Designing an antibody Fv against a bacterial cyclic-phosphate processing Receiver domain-containing protein

Target sequence: MKIFLDDERVPPKDWTLVRWPNEAIELLKTEKVSIISLDHDLGNDEKGTGYDVILWIEEAVATTNYDPPQILVHSANTSARQKMQAGILNINRLLKLRA

Starting Fv, numbered sequentially along each chain: VH: QVQLQESGPGLVKPSETLSLTCTVSGGSISSSSYDWGWIRQPPGKGLEWIGSINHGGSTLYNPSLKSRVTISVDTSKNQFSLKMNSMTAADTAVYYCARLALEYRGGRRGKGINYFDYWGQGTLVTVSS VL: QSALTQPPSVSGAPGQRVAISCTGSSANIGFGMPVHWYQQLPRTAPKLLIYGSNKRPSGVPDRFSGSQSGTSASLVITGLQPEDEADYFCQSEDVKINGDVFGTGTKVTVL

Co-folded model of the target and the binder:
Amino acid sequence: MKIFLDDERVPPKDWTLVRWPNEAIELLKTEKVSIISLDHDLGNDEKGTGYDVILWIEEAVATTNYDPPQILVHSANTSARQKMQAGILNINRLLKLRA
Amino acid sequence: QVQLQESGPGLVKPSETLSLTCTVSGGSISSSSYDWGWIRQPPGKGLEWIGSINHGGSTLYNPSLKSRVTISVDTSKNQFSLKMNSMTAADTAVYYCARLALEYRGGRRGKGINYFDYWGQGTLVTVSS
Amino acid sequence: QSALTQPPSVSGAPGQRVAISCTGSSANIGFGMPVHWYQQLPRTAPKLLIYGSNKRPSGVPDRFSGSQSGTSASLVITGLQPEDEADYFCQSEDVKINGDVFGTGTKVTVL
Repeated sequence: MKIFLDDERVPPKDWTLVRWPNEAIELLKTEKVSIISLDHDLGNDEKGTGYDVILWIEEAVATTNYDPPQILVHSANTSARQKMQAGILNINRLLKLRA
Repeated sequence: QVQLQESGPGLVKPSETLSLTCTVSGGSISSSSYDWGWIRQPPGKGLEWIGSINHGGSTLYNPSLKSRVTISVDTSKNQFSLKMNSMTAADTAVYYCARLALEYRGGRRGKGINYFDYWGQGTLVTVSS
Repeated sequence: QSALTQPPSVSGAPGQRVAISCTGSSANIGFGMPVHWYQQLPRTAPKLLIYGSNKRPSGVPDRFSGSQSGTSASLVITGLQPEDEADYFCQSEDVKINGDVFGTGTKVTVL
């Protein structure tokens, strides 16, 4: 399953559109997601951002044997892209340490 | 009208650090509507994106160059800069600075598409002993 | 490093139609990322020609048009003029590198 987290864009062909971080996280818990692409700004700060998904994955990898999907970022927000990319690198570091 | 101008040395010795500055005029580098980028073109070849920076100093880098590139911004001088370490003959190129414009989708900043709407004239950097 | 693939050259007589392909991957054009085009006249900097896959900035003649489908994009020049002799580059965003990628470039020759 391929997941596209966004509030405005049309997803790529054969990708499943997801609107909010909690919805993405529920699908990630199934461990059937092979790849996820994250926007950051989703239009309502009280419902979170794409960065919340990265934080959830980081926690799952740090505290369990969770096997994360490939993680991509498609936000045009440069500050968010830099922050999210750093989070992805830290997830990869945690995976290496776990082995 | 916004104008960009590269400045820096045209000759760099192997293993040394390239340092270039882009001076922006006719517009403000402090604007949140634009990012600022460095692109290079080896003689007779295509364009390669080096990296980009926003007004607050957040950067993105081409992964193939990231280990040796630093881009910075100086809003008080309306300038942004490129440093590239460990230069080799393969780094001989024309170096361009350019403004990265965002086209908004749905009226939200950060939802747009990124294209380079204004370019500097370019500066040739030769890496030779 | 590789980016978007373009033919090295195309040619046409004045008044004719030429097309330049730009082929990417599922991480850029095939991911739905828009494609931009730049014209580089001899010994000059690139200049924006098409943005958002099919939009022309002010001052660009309507004989230039762009399109995008699947993993590819195309720039079309109708009514080819001698001043169109230049190098043309496509550009898109790539979600795997988290950055920008350019095409390999196409030289247009007017015969």

All structures and binding outcomes here are computed predictions, not laboratory measurements.

Variant 1. Q: What follows from N to D at position 54 of VH? A: A predicted gain, and this becomes the current lead. In CDR-H2, N54 hydrogen bonds to target S79, whereas D54 only grazes T78 and S79. VH S58 also loses its S79 bond, but VH D35 gains packing and a bond to the backbone of T78, and VL M33 meets target H74. Any benefit seems indirect.

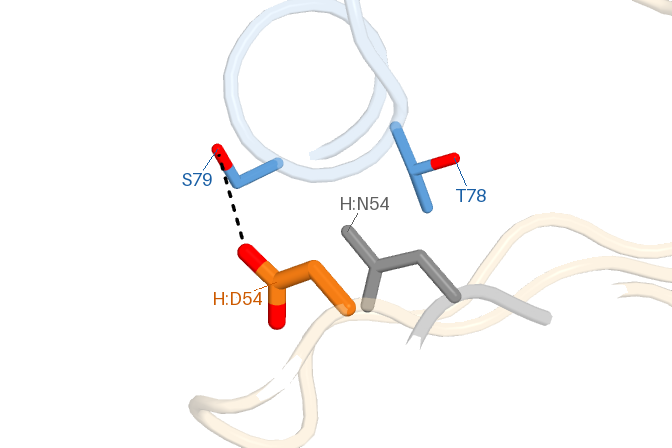
VH N54D beside target T78 and S79, with the old side chain gray, the new one orange and target residues blue. Throughout, dashed lines are the polar contacts of just the one model drawn; the text counts only contacts that most of the models share.

Variant 2. Q: How does G to I at position 32 of VL fare? A: Predicted affinity is essentially unchanged, so the current lead stays. This CDR-L1 glycine has no steady contact, while isoleucine lies against target P11 and P12. VL M33 and E93 lose their packing on target H74, perhaps cancelling the benefit.

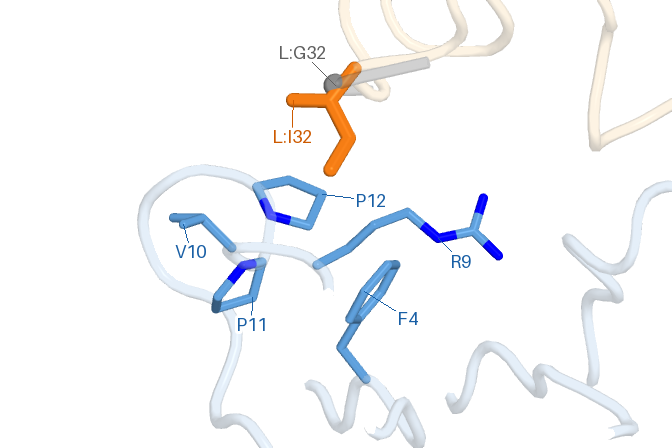
VL G32I with target F4, R9, V10, P11 and P12.

Variant 3. Q: What about I to L at position 53 and G to L at position 110 of VH, with E to D at position 93 of VL? A: The predicted effect is strongly negative, and all are dropped. No reliable binding arrangement emerges. I53 and G110 hardly contact the target in the current lead, whereas E93 touches target H74 and S75 and forms a salt bridge with R81. Shorter aspartate might not reach, but no single replacement can be blamed.

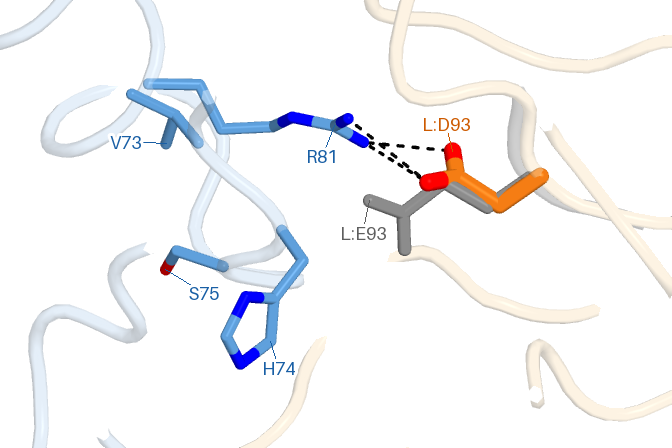
VL E93D with target V73, H74, S75 and R81.

Variant 4. Q: What does R to Y at position 105 of VH do? A: It is expected to reduce affinity and is not kept. Both side chains rest against target E8 from CDR-H3, but only arginine forms a salt bridge, suggesting that charge matters beside this acidic loop.

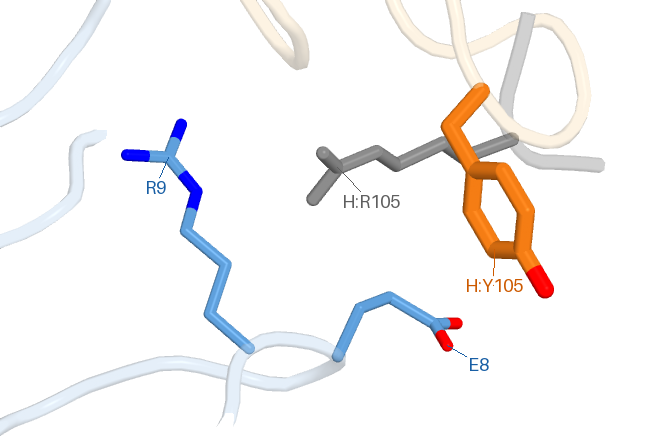
VH R105Y near target E8 and R9.

Variant 5. Q: What comes of S to I at position 52 of VH? A: It is predicted to stabilize the complex and joins the current lead. Serine scarcely reaches target T78, while isoleucine packs against it, plausibly suiting threonine's methyl group. VH D54 and S58 also settle onto T78 and VH T59 bonds to target Q82, although VH D35 gives up some T78 contact.

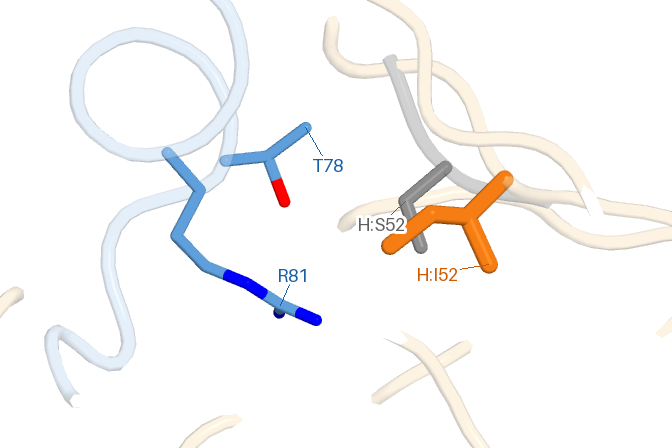
VH S52I near target T78 and R81.

Variant 6. Q: How does F to L at position 31 of VL compare? A: It brings a large predicted loss, so F31 stays. The CDR-L1 phenylalanine covers target F4, P12, W15, S37 and H74. Leucine misses S37 and H74, suggesting that this largely hydrophobic patch needs a broad aromatic ring.

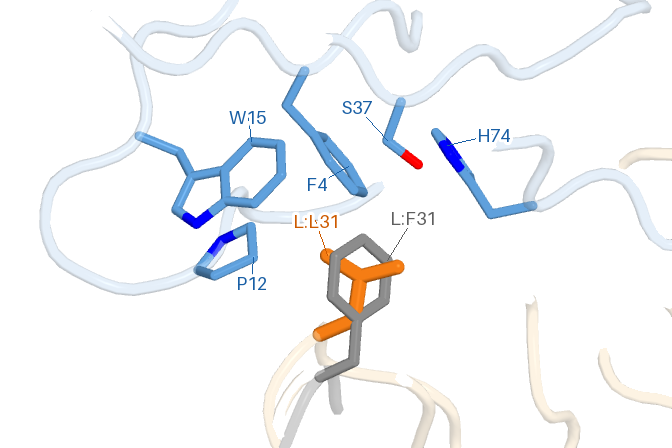
VL F31L with target F4, P12, W15, S37 and H74.

Variant 7. Q: What follows from L to Y at position 102 and G to K at position 110 of VH, with E to Q at position 93 of VL? A: The set is expected to enhance affinity, and all are carried forward. Leucine only brushes target A76, while Y102 hydrogen bonds to T78. K110 loses glycine's backbone bonds to target R9 and A76, and Q93 gives up the R81 salt bridge but bonds to the S75 backbone. In CDR-H3, R108 gains a bond to target D41 and R109 engages A76 and T78. The credit cannot be divided.

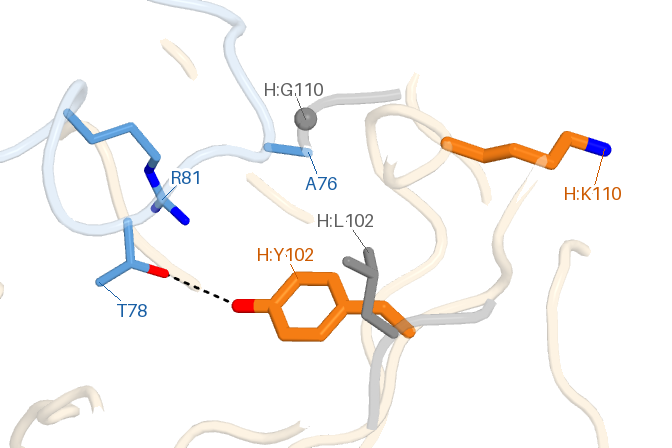
VH G110K and L102Y near target A76, T78 and R81, with the old binder laid onto the new pose.

Variant 8. Q: What about T to L at position 59 of VH? A: The predicted effect is negative, and threonine remains. T59 bonds to target Q82 through both backbone and side chain. Leucine keeps only the backbone bond, so the missing hydroxyl probably matters.

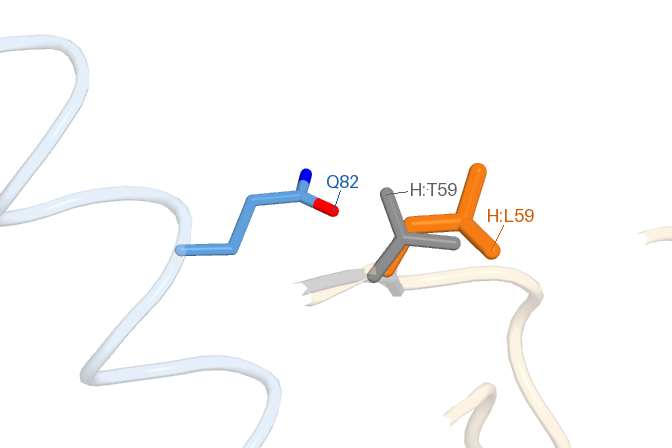
VH T59L beside target Q82.

Variant 9. Q: In VH, how do S to G at position 58, T to D at position 59 and R to L at position 108 fare together? A: They are predicted to destabilize the complex greatly, and none is kept. G58 loses serine's packing on target S79 and Q82, and D59 bonds to Q82 only through its side chain. L108 forfeits salt bridges to target D7 and E8 and a bond to the D41 backbone. Lost charge pairing is a plausible cause, but it is not isolated.

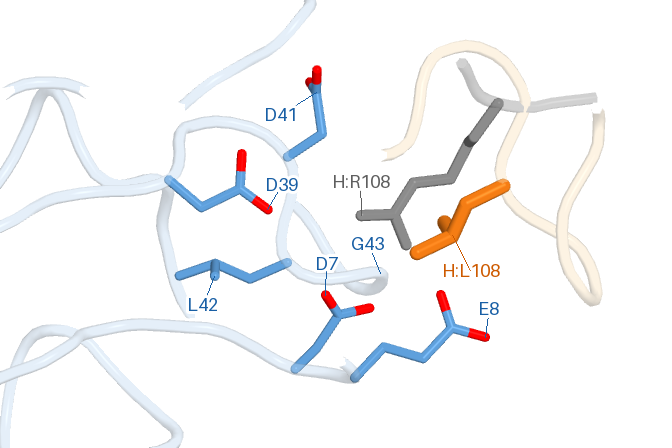
VH R108L with target D7, E8, D39, D41, L42 and G43.

Variant 10. Q: What does N to L at position 98 of VL do? A: Affinity is expected to fall, so N98 stays. This CDR-L3 amide hydrogen bonds to target R81 and Q85. Leucine packs on V73 and Q85 and retains the bond from its own backbone to R81, but nonpolar contact apparently cannot replace the amide's bonds.

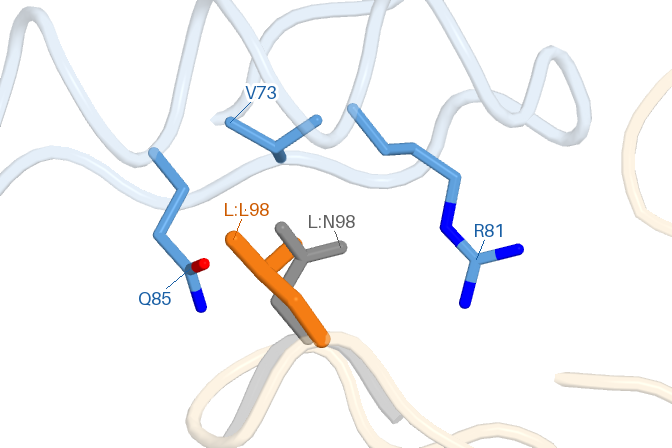
VL N98L with target V73, R81 and Q85.

Variant 11. Q: What does G to I at position 32 of VL do in the current lead? A: The predicted effect is again neutral, and it is not adopted. Isoleucine gains packing on target P12 but loses the backbone bond that glycine now makes to R9, apparently an even trade.

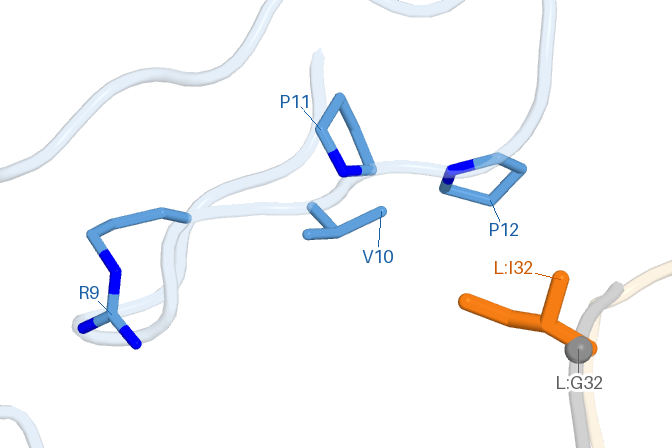
VL G32I with target R9, V10, P11 and P12.

Variant 12. Q: What comes of D to E at position 54 of VH? A: A large predicted loss, leaving D54 in place. Both acids pack on target T78, while VH R108 loses its bond to the target D41 backbone. The longer side chain may fit less well, but the contacts do not explain so large a drop.

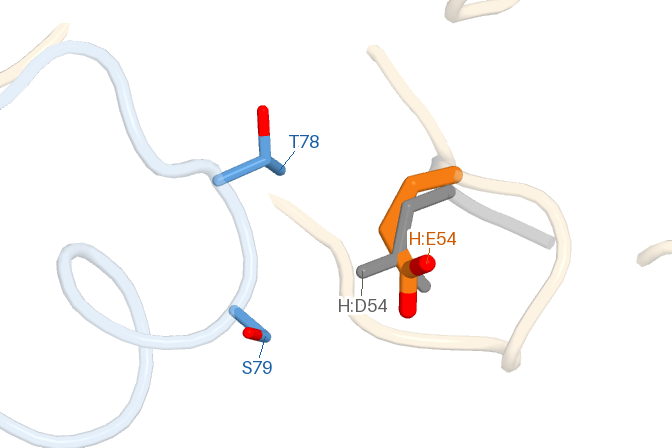
VH D54E beside target T78 and S79.

Variant 13. Q: What about D to Y at position 35 and R to W at position 109 of VH, with G to D at position 32 of VL? A: The set is expected to reduce affinity sharply and is discarded. The complex cannot be modelled with confidence. In the current lead, D35 of CDR-H1 bonds to target T78, R109 to A76 and T78, and G32 to R9. The bulky rings might crowd T78, though the cause is unresolved.

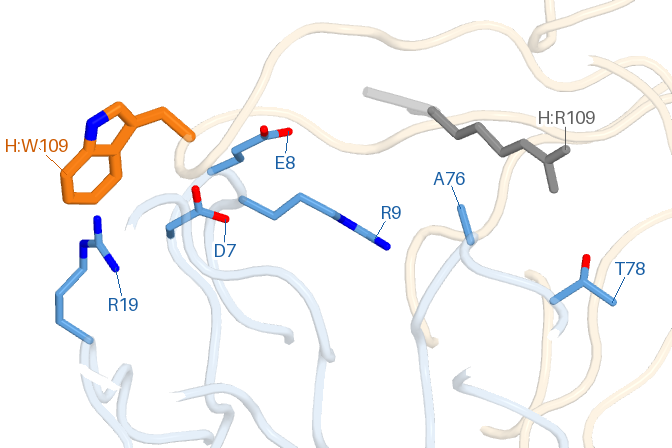
VH R109W near target D7, E8, R9, R19, A76 and T78, with the variant laid onto the earlier design's pose.

Variant 14. Q: How does S to Q at position 58 of VH compare? A: The predicted effect is strongly negative, so serine stays. S58 lies against target S79 and Q82, but glutamine touches only S79, and neighboring VH T59 loses both bonds to Q82. The longer side chain may push CDR-H2 off the target helix.

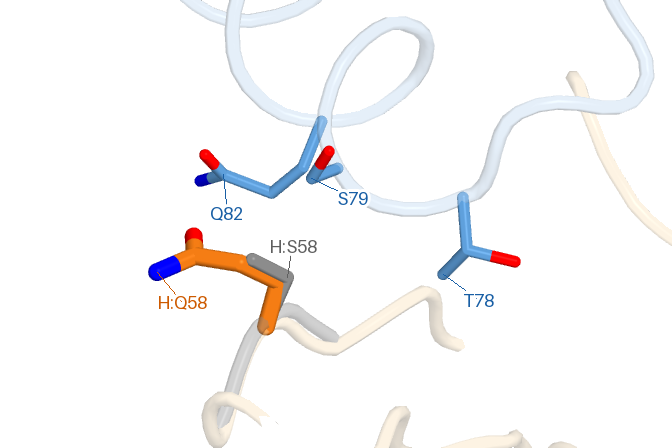
VH S58Q with target T78, S79 and Q82.

Variant 15. Q: What follows from R to P at position 109 of VH with G to I at position 32 of VL? A: The pair is expected to enhance affinity and enters the current lead. Proline abandons arginine's bonds to target A76 and T78, while I32 trades a backbone bond to R9 for packing on R9 and P12. VH I52 and L60 gain contact with T78, and VH S58 bonds to Q82. Since I32 alone is neutral, the gain likely needs proline, which may stiffen CDR-H3, with or without help from I32.

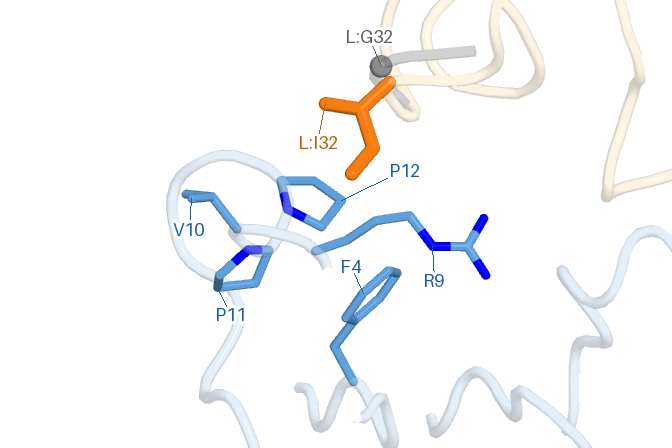
VL G32I with target F4, R9, V10, P11 and P12.

Variant 16. Q: What does D to N at position 54 of VH do? A: It is predicted to destabilize the complex greatly, and D54 is retained. Asparagine exchanges packing on target T78 for a hydrogen bond to S79. VH Y102 loses its bonds to the A76 and T78 backbone, and VH R108 its salt bridge to D41. With variants 1 and 12, this suggests that both aspartate's charge and its short length matter.

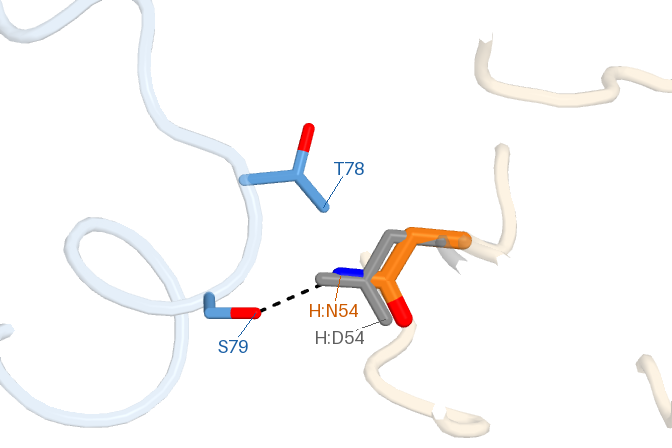
VH D54N beside target T78 and S79.

The best design is variant 15, with a large predicted gain over the start and a confidently modelled interface. It carries VH I52, D54, Y102, P109 and K110, and VL I32 and Q93.

Final sequence: VH: QVQLQESGPGLVKPSETLSLTCTVSGGSISSSSYDWGWIRQPPGKGLEWIGIIDHGGSTLYNPSLKSRVTISVDTSKNQFSLKMNSMTAADTAVYYCARLAYEYRGGRPKKGINYFDYWGQGTLVTVSS VL: QSALTQPPSVSGAPGQRVAISCTGSSANIGFIMPVHWYQQLPRTAPKLLIYGSNKRPSGVPDRFSGSQSGTSASLVITGLQPEDEADYFCQSQDVKINGDVFGTGTKVTVL

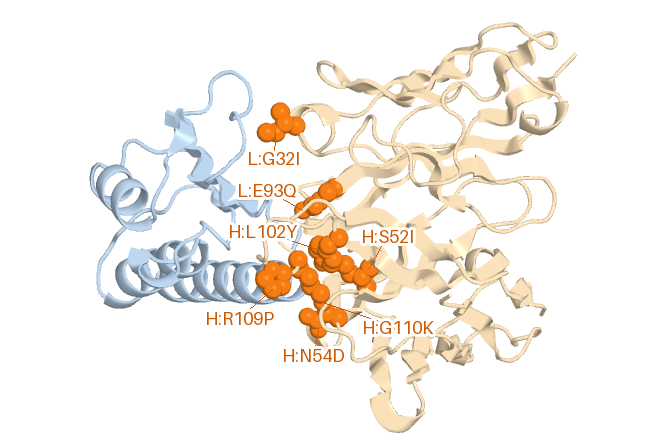
The final complex, with the target pale blue, the binder pale orange and side chains that differ from the start as orange spheres.

What does this target want from a binder? At its acidic patch of D7, E8, D39 and D41, the predictions favor positive side chains, supplied by VH R105, R108 and K111. Over F4, P12 and W15, they favor an aromatic ring at VL 31. Around the T78 helix, they favor hydrophobic packing at VH 52, aspartate at VH 54, small hydroxyl side chains at VH 58 and 59 for Q82, and an amide at VL 98 for R81. VH D35 and Y102 also bond to T78 in the final model, though neither is tested alone.

The predictions argue against lengthening VH 54 or 58, removing the charge at VH 54 or 105, and putting leucine at VH 59, VL 31 or VL 98. An added contact, as with VL I32 alone, need not improve predicted affinity when others are lost in exchange.